Target sequence, from the bacterial nucleoside diphosphate kinase regulator: MDPQTTMTSAKRRLRTPKIVISSDYLARIEALAENAMYRNPSLAQKLLKEVARARIAKADKMPETAVSIGSTVTYRDEDTAQEIRIVLVFPSDADISQRKVSLMTPIGVALLGLSQGDSFHWETIDKQHRTLTVLNVSQPDQPETKGS

Starting design, a 94-residue minibinder: SSEEEKLVEILAKLVQGYFGFDDKKKIKRILREVLNDPERKKKLYEIAEEIEEVKEKYGSGEISEEEYEFLFDKAMMKMWVLLEEVLEEEEENQ

Computed backbone of the complex, before any changes:
């Protein structure tokens, strides 16, 4: 069975690996989703579902390739071929001039839990398709070479 | 113009609500810069028409809520790309 046949079954996010959430952020993410339930139940439910199955890790154990709060994410919208760079943040830190986009947006929730090379697929009843592919993830504390 | 400022106000509210930004003044400034470039202005008007059509189809029942959310999200990300182009250009001119 080749990889593309396997990836066909993965077009639904429910089949992606569990996301890893830093223990530093877990309670805030849960509260955010709960507070959003009334205004945007679809988005809040998607976020809570991912959080409920997530693995919890200390900050120093977070994978370098995982999208988390503070990550700079470059992704390609395969429908338009546009490459987009955002910084994923909590809503209170959202700032258009710094490209900081809130987790509580459709794009933010979709990106949380993806890794470099992953794609997120939408499919509607009328067979409309949209695919976003993560090209790069960098973390705010990315190591630098220090004259070693 | 008065027509352009009405469009800026409408689009700034949409951008603010969709992305959760609290500073509408920054959004308006960026949108005015979009309108100052003829090619970006054309794209902005095309996006605005797209949003209006999606809203009209949803309001008339022609498309479902799922289709509305899908199409609206797509249009808003086109808007984001346009705004980001202005921001990147400003950073290059610092």
């Amino acid at each position: 069975m080749d990889p593309q046949t396997t990836m066909t079954s993965a077009k639904r996010r429910l089949r992606t690996p569990k996301i890893v959430i830093s223990s530093d952020y877990l309670a805030r993410i849960e509260a955010l989703a709960e507070n959003a339930m009334y205004r945007n139940p679809s988005l809040a439910q998607k976020l809570l579902k991912e959080v409920a199955r997530a693995r919890i890790a200390k900050a120093d154990k977070m994978p370098e390739t995982a999208v988390s709060i503070g990550s700079t994410v470059t992704y390609r919208d395969e429908d338009t071929a546009q490459e987009i760079r955002i910084v994923l943040v909590f809503p209170s830190d959202a700032d258009i001039s710094q490209r900081k986009v809130s987790l509580m947006t459709p794009i933010g929730v979709a990106l949380l839990g993806l890794s470099q090379g992953d794609s997120f697929h939408w499919e509607t009843i009328d067979k409309q398709h949209r695919t976003l592919t993560v090209l790069n993830v960098s973390q705010p504390d990315q190591p630098e070479t220090k004259g070693s | 113009s008065s027509e352009e400022e009405k469009l800026v106000e409408i689009l700034a509210k949409l951008v603010q609500g969709y992305f959760g930004f609290d500073d509408k003044k920054k959004i308006k400034r960026i949108l005015r810069e979009v309108l100052n470039d003829p090619e970006r202005k054309k794209k902005l008007y095309e996006i605005a028409e797209e949003i209006e059509e999606v809203k009209e189809k949803y309001g008339s029942g022609e498309i479902s809520e799922e289709e509305y959310e899908f199409l609206f999200d797509k249009a808003m990300m086109k808007m984001w790309v346009l705004l980001e182009e202005v921001l990147e250009e400003e950073e290059e001119n610092q």

The site spans several target strands and the segments between them. In the starting complex, binder Phe21, Ile30, Leu83 and Leu87 gather around target Ile96, a hydrophobic loop residue. The binder's fourth helix lies across the strands, setting Phe70 against target Thr124 and its neighbors, and pairing Glu84 and Glu91 with target Arg99. All structures and binding effects here are computed predictions, with no experimental measurements behind them.

Each variant edits the binder in the working design, the best one so far.

## Lys74Arg/Trp80Leu/Glu91Trp

How does the Lys74Arg/Trp80Leu/Glu91Trp variant stack up against the starting design on predicted binding? Far behind it.

All three edits lie in the fourth helix. Binder Trp80 rests against target Ile86, Ile96, Arg99 and Val101, whereas the smaller leucine reaches only Ile96. Tryptophan at binder position 91 gives up the salt bridge to target Arg99 and finds no lasting partner. Binder Arg74 gains a salt bridge to target Asp79 and contact with Thr80, and binder Glu88 pairs with target Arg99. The losses seem to outweigh these gains, though no single edit can be blamed. The starting design stays.

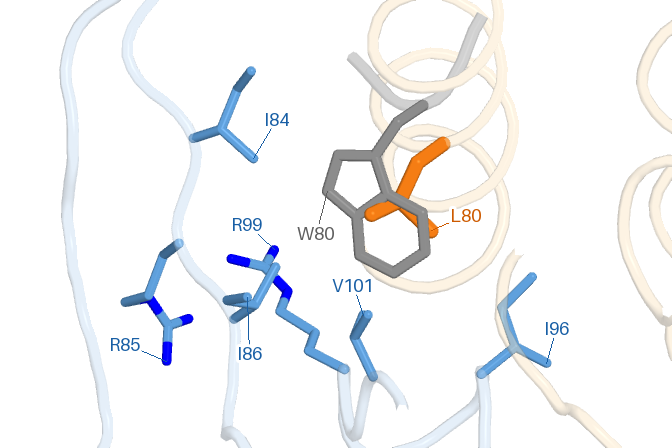
Trp80Leu is shown with the old side chain in gray, the new one in orange, and target residues including Ile86, Ile96, Arg99 and Val101 in blue. Here and below, any dashes link polar atoms that lie close in one sampled model; a bond that most other predictions lack is treated as absent in the text.

## Trp80Met

How would binding shift if the binder took on Trp80Met alone? It is predicted to weaken.

Where the broad tryptophan ring covers the target patch from Ile86 to Val101, methionine only grazes Ile84 and Ile86. A backbone hydrogen bond appears between binder Phe19 and target Ser102, but in this setting it apparently cannot make up for the lost packing. The edit is dropped.

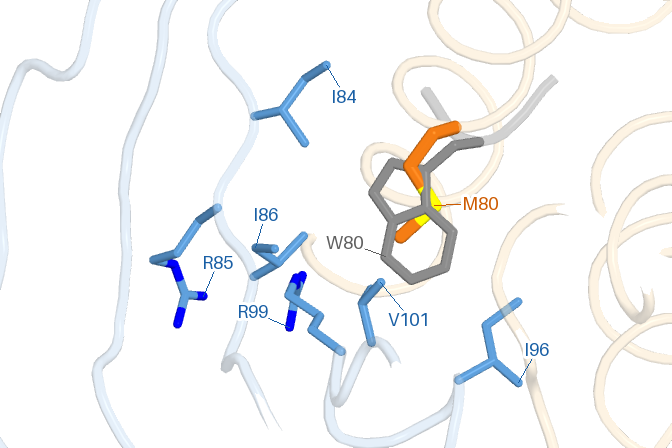
Trp80Met is shown beside target Ile84, Ile86, Ile96, Arg99 and Val101.

## Lys78Pro

Could Lys78Pro weaken the interaction with the target? Unlikely; it is predicted to strengthen it.

Binder Lys78, in the fourth helix, has no stable target contact, and proline merely brushes target Gln82. Elsewhere, binder Phe19 gains the backbone hydrogen bond to target Ser102, binder Lys26 meets target Ile96, and binder Trp80 meets target Ile84, while binder Glu84 loses its packing against target Arg99. Proline usually disturbs a helix, so it may adjust how this one sits, but its own contact does not explain the gain. Lys78Pro enters the working design.

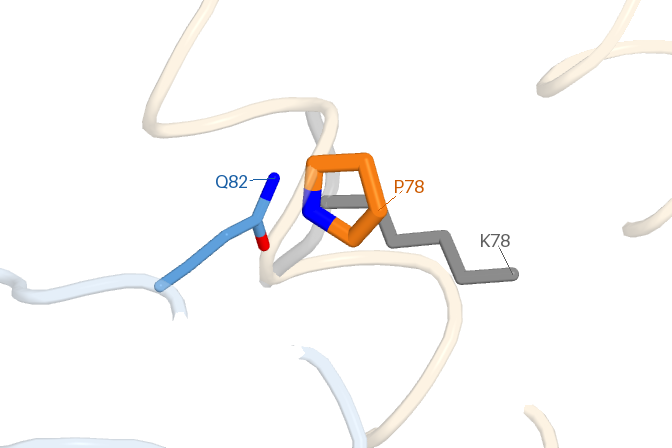
Lys78Pro is shown with target Gln82.

## Trp80Met/Glu84Ala

Is the effect of Trp80Met/Glu84Ala on affinity enhancing, neutral or detrimental? Strongly detrimental, by prediction.

Methionine again replaces the tryptophan's packing with glancing contacts, here to target Ile84, Ile86 and Val101. One helical turn along, binder Glu84 forms salt bridges with target Arg85 and Arg99, which a short, uncharged alanine cannot do. Binder Met77 picks up target Trp122, but losing packing and charge pairing together probably costs much more. Neither edit is kept.

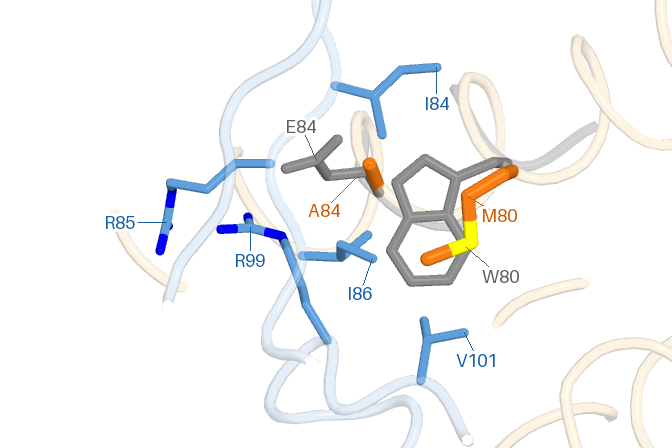
Trp80Met/Glu84Ala is shown with target Ile84, Arg85, Ile86, Arg99 and Val101.

## Asp22Asn

What is the expected binding outcome of Asp22Asn? Probably improved binding.

Binder Asp22, in the loop after the first helix, hardly reaches target Ser92. Asparagine hydrogen-bonds to the backbone of target Pro91, Ser92 and Ala94. The two side chains are similar in size, but an amide can donate hydrogen bonds to backbone carbonyls and a carboxylate cannot, which likely explains the gain. Meanwhile, binder Trp80 trades target Val101 for Ile96, and binder Glu84 regains its packing against target Arg99. The edit is carried forward.

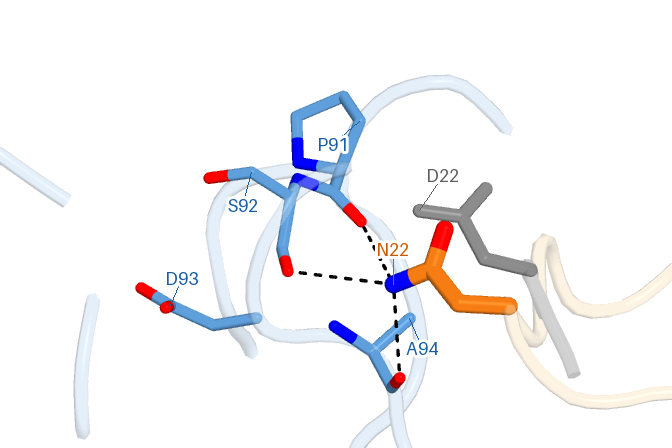
Asp22Asn is shown beside target Pro91, Ser92, Asp93 and Ala94.

## Ile27Val/Met77Phe

Would the binder bind better or worse after Ile27Val/Met77Phe? Better, according to the prediction.

Binder position 27, in the second helix, touches target Ile96 with either side chain. In the fourth helix, binder Met77 lies against target Tyr75, Asp77, Ile84 and Ile107. Phenylalanine leaves Ile107, keeps the rest and adds target Arg76, Gln82, Glu83 and Leu132. Binder Trp80 also gains a hydrogen bond to the backbone of target Arg85. A flat ring spreading over the strands is a plausible source of the gain, though this variant does not separate the edits. Both are kept.

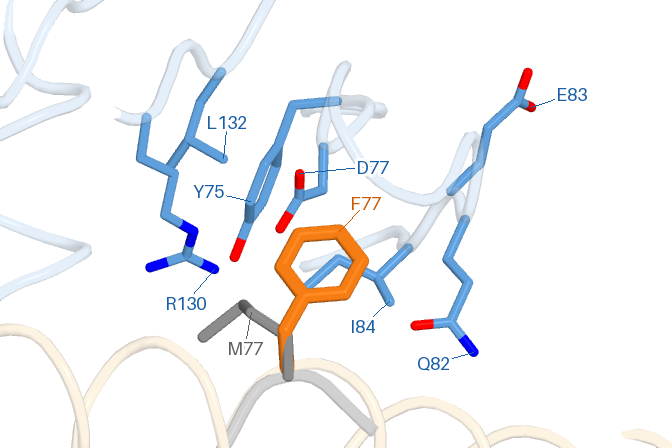
Met77Phe is shown among target residues including Tyr75, Asp77, Gln82, Ile84 and Leu132.

## Glu67Met/Trp80Met/Glu88Asp

How does Glu67Met/Trp80Met/Glu88Asp compare with the working design on predicted binding? It comes out ahead.

Binder Glu67, in the fourth helix, holds a negative charge close to target Asp126. Methionine removes that likely repulsion and settles against target Thr124, Asp126 and Gln128. Farther along, binder Asp88 forms a salt bridge with target Arg99, which Glu88 only skims. Binder Met80 retains just target Ile84 from the tryptophan's contacts.

Around them, binder Lys74, Leu83 and Glu84 gain packing against target Arg130, Ile96 and Ile84, respectively, though Glu84 loses its salt bridge to target Arg85. Since Trp80Met alone is unfavorable in the starting design, its companions may be compensating for it. All three join the working design.

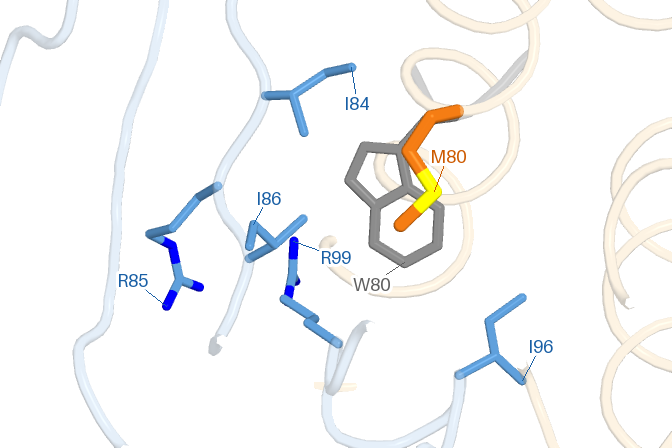
Trp80Met is shown with target Ile84, Arg85, Ile86, Ile96 and Arg99.

## Phe70Tyr/Pro78Lys/Glu84Asp

How would binding shift with Phe70Tyr/Pro78Lys/Glu84Asp? It is expected to weaken.

Binder Tyr70 keeps the phenylalanine's contacts, adding target Trp122 and a hydrogen bond to the backbone of target His129. Binder Lys78 loses the proline's light touch on target Gln82. Binder Asp84 still pairs with target Arg99, but lacks glutamate's packing against target Ile84 and Arg85 and its hydrogen bond to the Arg85 backbone. Binder Leu83 and Leu87 also leave target Ile96. The shorter acid or the missing proline could be responsible, and the tyrosine cannot be cleared. The working design is unchanged.

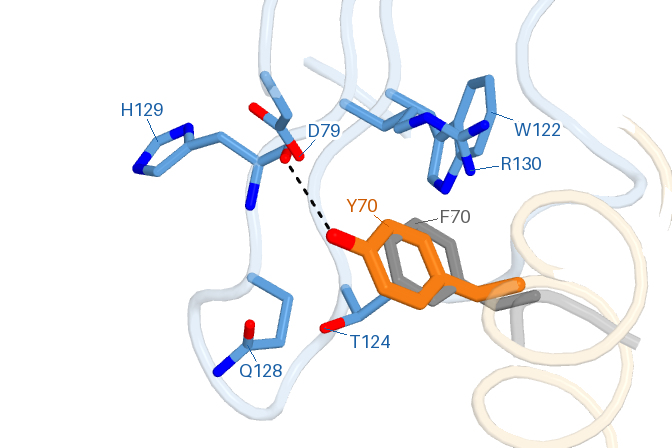
Phe70Tyr is shown with target residues including Trp122, Thr124, His129 and Arg130.

## Tyr18Arg/Asn22Ala/Val27Gly

Could Tyr18Arg/Asn22Ala/Val27Gly weaken the interaction? Yes, it is predicted to weaken it greatly.

The variant cannot be placed reliably on the target, so only the old contacts offer clues. Binder Tyr18, in the first helix, leans on target Pro106, binder Asn22 bonds to the target backbone around Ser92, and binder Val27 touches target Ile96. Alanine cannot make those side-chain hydrogen bonds, and glycine removes packing surface and tends to loosen helices. Any of the edits may contribute, and none is kept.

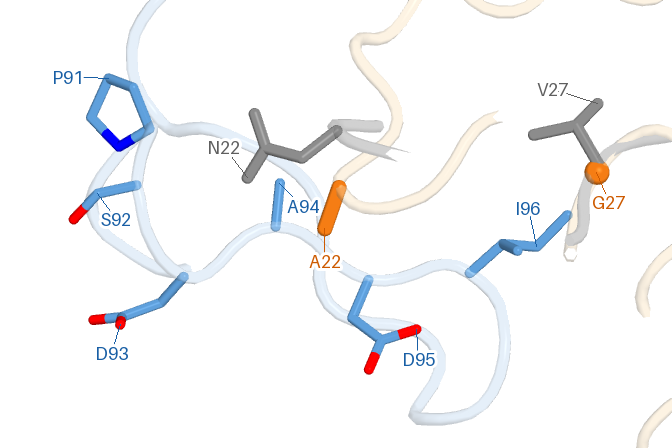
Asn22Ala/Val27Gly is shown with the variant laid onto the working design's pose, near target Pro91, Ser92, Ala94 and Ile96.

## Phe19Met/Val27Asp

Is Phe19Met/Val27Asp enhancing, neutral or detrimental for computed affinity? Detrimental, by a wide margin.

Binder Phe19, in the first helix, nestles against target Val101 and Ile107. Methionine preserves the backbone hydrogen bond to target Ser102 but loses that packing. Binder Asp27 brings a charge next to hydrophobic target Ile96 and scarcely contacts it. Binder Asp73 gains a salt bridge to target Arg130, while binder Phe77 loses target Arg76. Both edits erode hydrophobic contact, which probably accounts for the drop, and both are discarded.

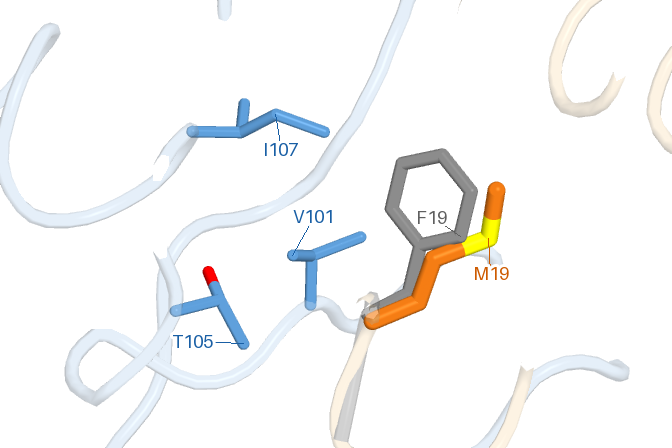
Phe19Met is shown with target Val101, Thr105 and Ile107.

## Phe77Leu

What is the expected outcome of Phe77Leu? Probably diminished binding.

Leucine reaches only target Arg130 and Leu132, giving up the ring's spread across target Tyr75 to Asp77 and Gln82 to Ile84. Binder Leu87 also slips off target Ile96. This single edit suggests that being hydrophobic is not enough here, and that the ring's breadth matters. Binder Phe77 stays.

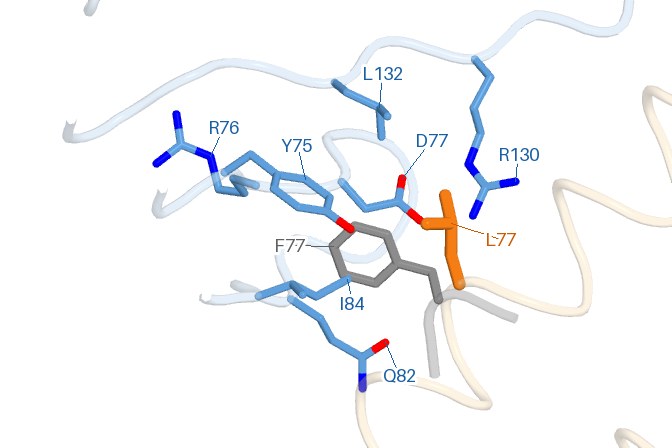
Phe77Leu is shown among target residues including Tyr75, Gln82, Ile84, Arg130 and Leu132.

## Tyr18His

Would the binder bind better or worse after Tyr18His? Neither; predicted binding is similar.

Tyrosine rests on target Pro106, while the smaller histidine only grazes Thr105 and Pro106. Binder Phe21 gains contact with target Lys100, and binder Asp73 pairs with target Arg130. Either these offset the loss or the tyrosine's packing contributes little. The working design keeps Tyr18.

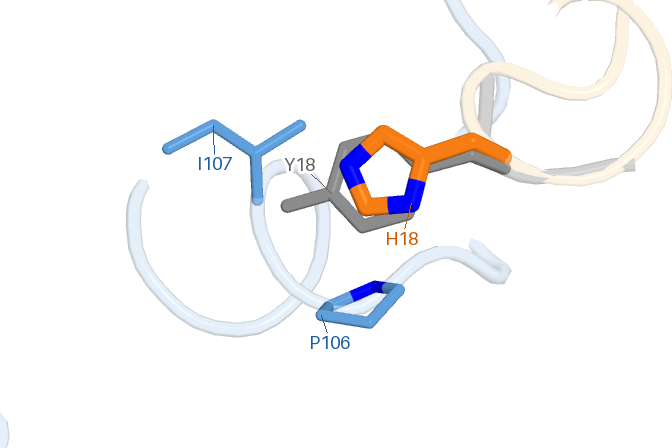
Tyr18His is shown beside target Pro106 and Ile107.

## Lys25Glu/Phe70Tyr/Glu84Asp

How does Lys25Glu/Phe70Tyr/Glu84Asp stack up against the working design on modelled binding? Behind it.

Binder position 25, in the second helix, has no persistent target contact with either charge. Binder Tyr70 again adds target Trp122 and the bond to the His129 backbone. Binder Asp84 again holds target Arg99 but loses Ile84 and Arg85, and binder Leu83 leaves target Ile96. With binder Pro78 intact this time, suspicion falls on the shared Phe70Tyr/Glu84Asp pair. The contacts point toward aspartate's shorter reach, though no variant isolates it. The edits are dropped.

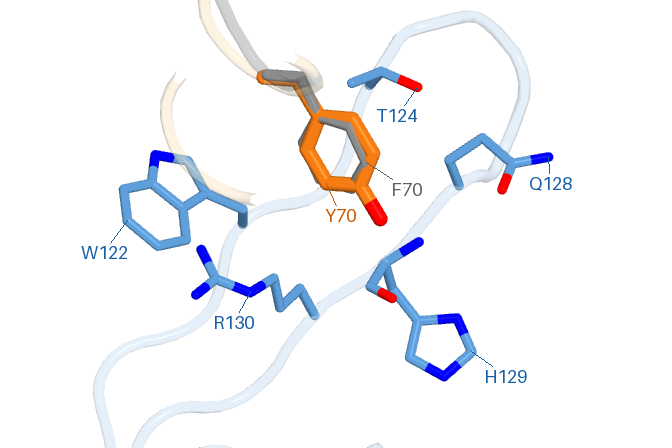
Phe70Tyr is shown with target Trp122, Thr124, Gln128, His129 and Arg130.

## Lys74His

How would binding shift if the binder took on Lys74His? It is predicted to stay about level.

The long lysine lies against target Arg130, which histidine only just reaches, and binder Leu87 loses target Ile96. These contacts appear to carry little weight. The working design retains Lys74.

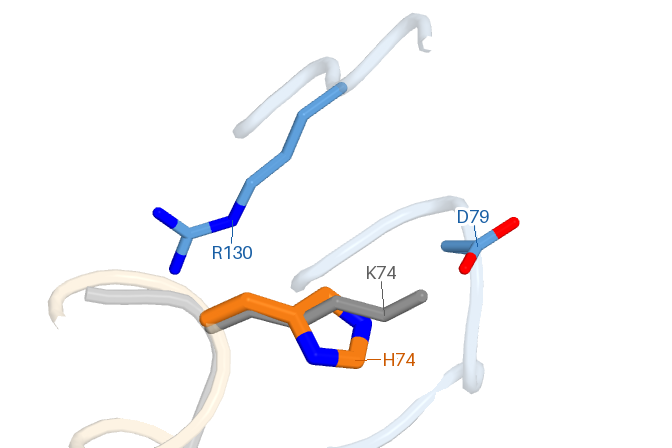
Lys74His is shown with target Asp79 and Arg130.

## Val27Thr

Could Val27Thr weaken the interaction? Unlikely; it is expected to stay similar.

Threonine shares valine's branched shape and still sits against target Ile96, which may be why its hydroxyl is tolerated. Binder Leu83 and Leu87 lose contact with that isoleucine, while binder Phe21 gains target Lys100 and binder Glu66 gains packing and a backbone hydrogen bond at target Ile125. With no clear advantage, the edit is left out.

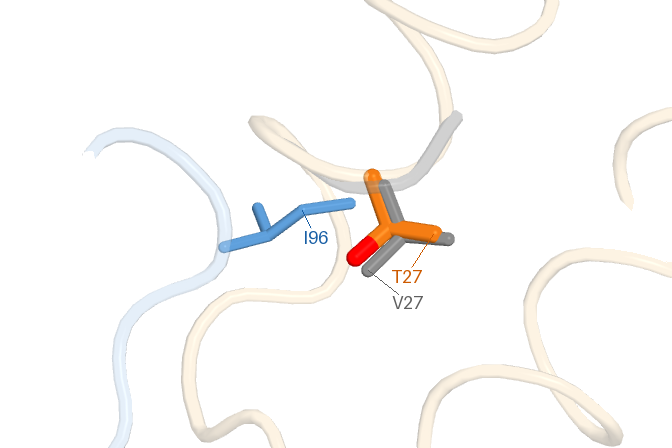
Val27Thr is shown beside target Ile96.

## The resulting design

The best design overall carries Asp22Asn/Ile27Val/Glu67Met/Met77Phe/Lys78Pro/Trp80Met/Glu88Asp. It is predicted to bind far better than the starting design, with a confidently modelled interface.

Its sequence is: SSEEEKLVEILAKLVQGYFGFNDKKKVKRILREVLNDPERKKKLYEIAEEIEEVKEKYGSGEISEEMYEFLFDKAMFPMMVLLEEVLDEEEENQ

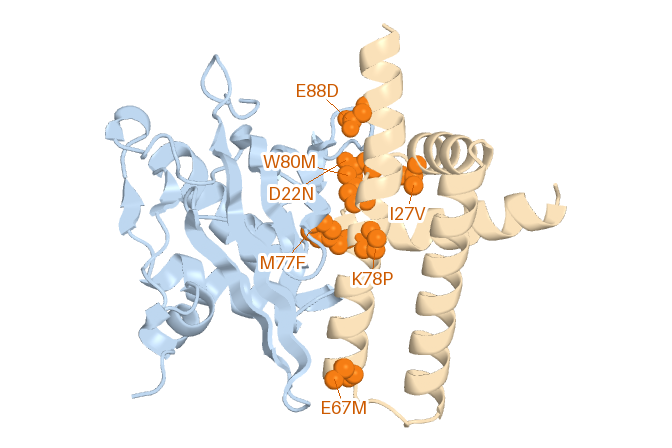
The whole final complex is shown with the target in pale blue, the binder in pale orange, and side chains that differ from the start as orange spheres.

What does this target want from a binder? The predictions favor a broad aromatic ring at binder position 77, across the target strands, and asparagine at 22, bonding to the target backbone around Ser92. Proline at binder position 78 also helps, seemingly indirectly. Single edits support each of these choices.

Combined edits suggest more tentative preferences: binder Phe19 against target Val101 and Ile107, an uncharged methionine at 67 beside target Asp126, and glutamate at 84, joining the acids at 88 and 91 around target Arg99. Binder Phe70 covers the region around target Thr124, and neither variant with tyrosine there improves on it. Target Ile96 is surrounded by hydrophobic binder residues, among them position 27, where valine and threonine serve about equally. Binder positions 18 and 74 each tolerate histidine.

The predictions disfavor leucine at binder position 77 and shrinking Trp80 without gains elsewhere. They also go against variants that shorten binder Glu84, strip the ring from Phe19 or the amide from Asn22, or put aspartate or glycine at position 27.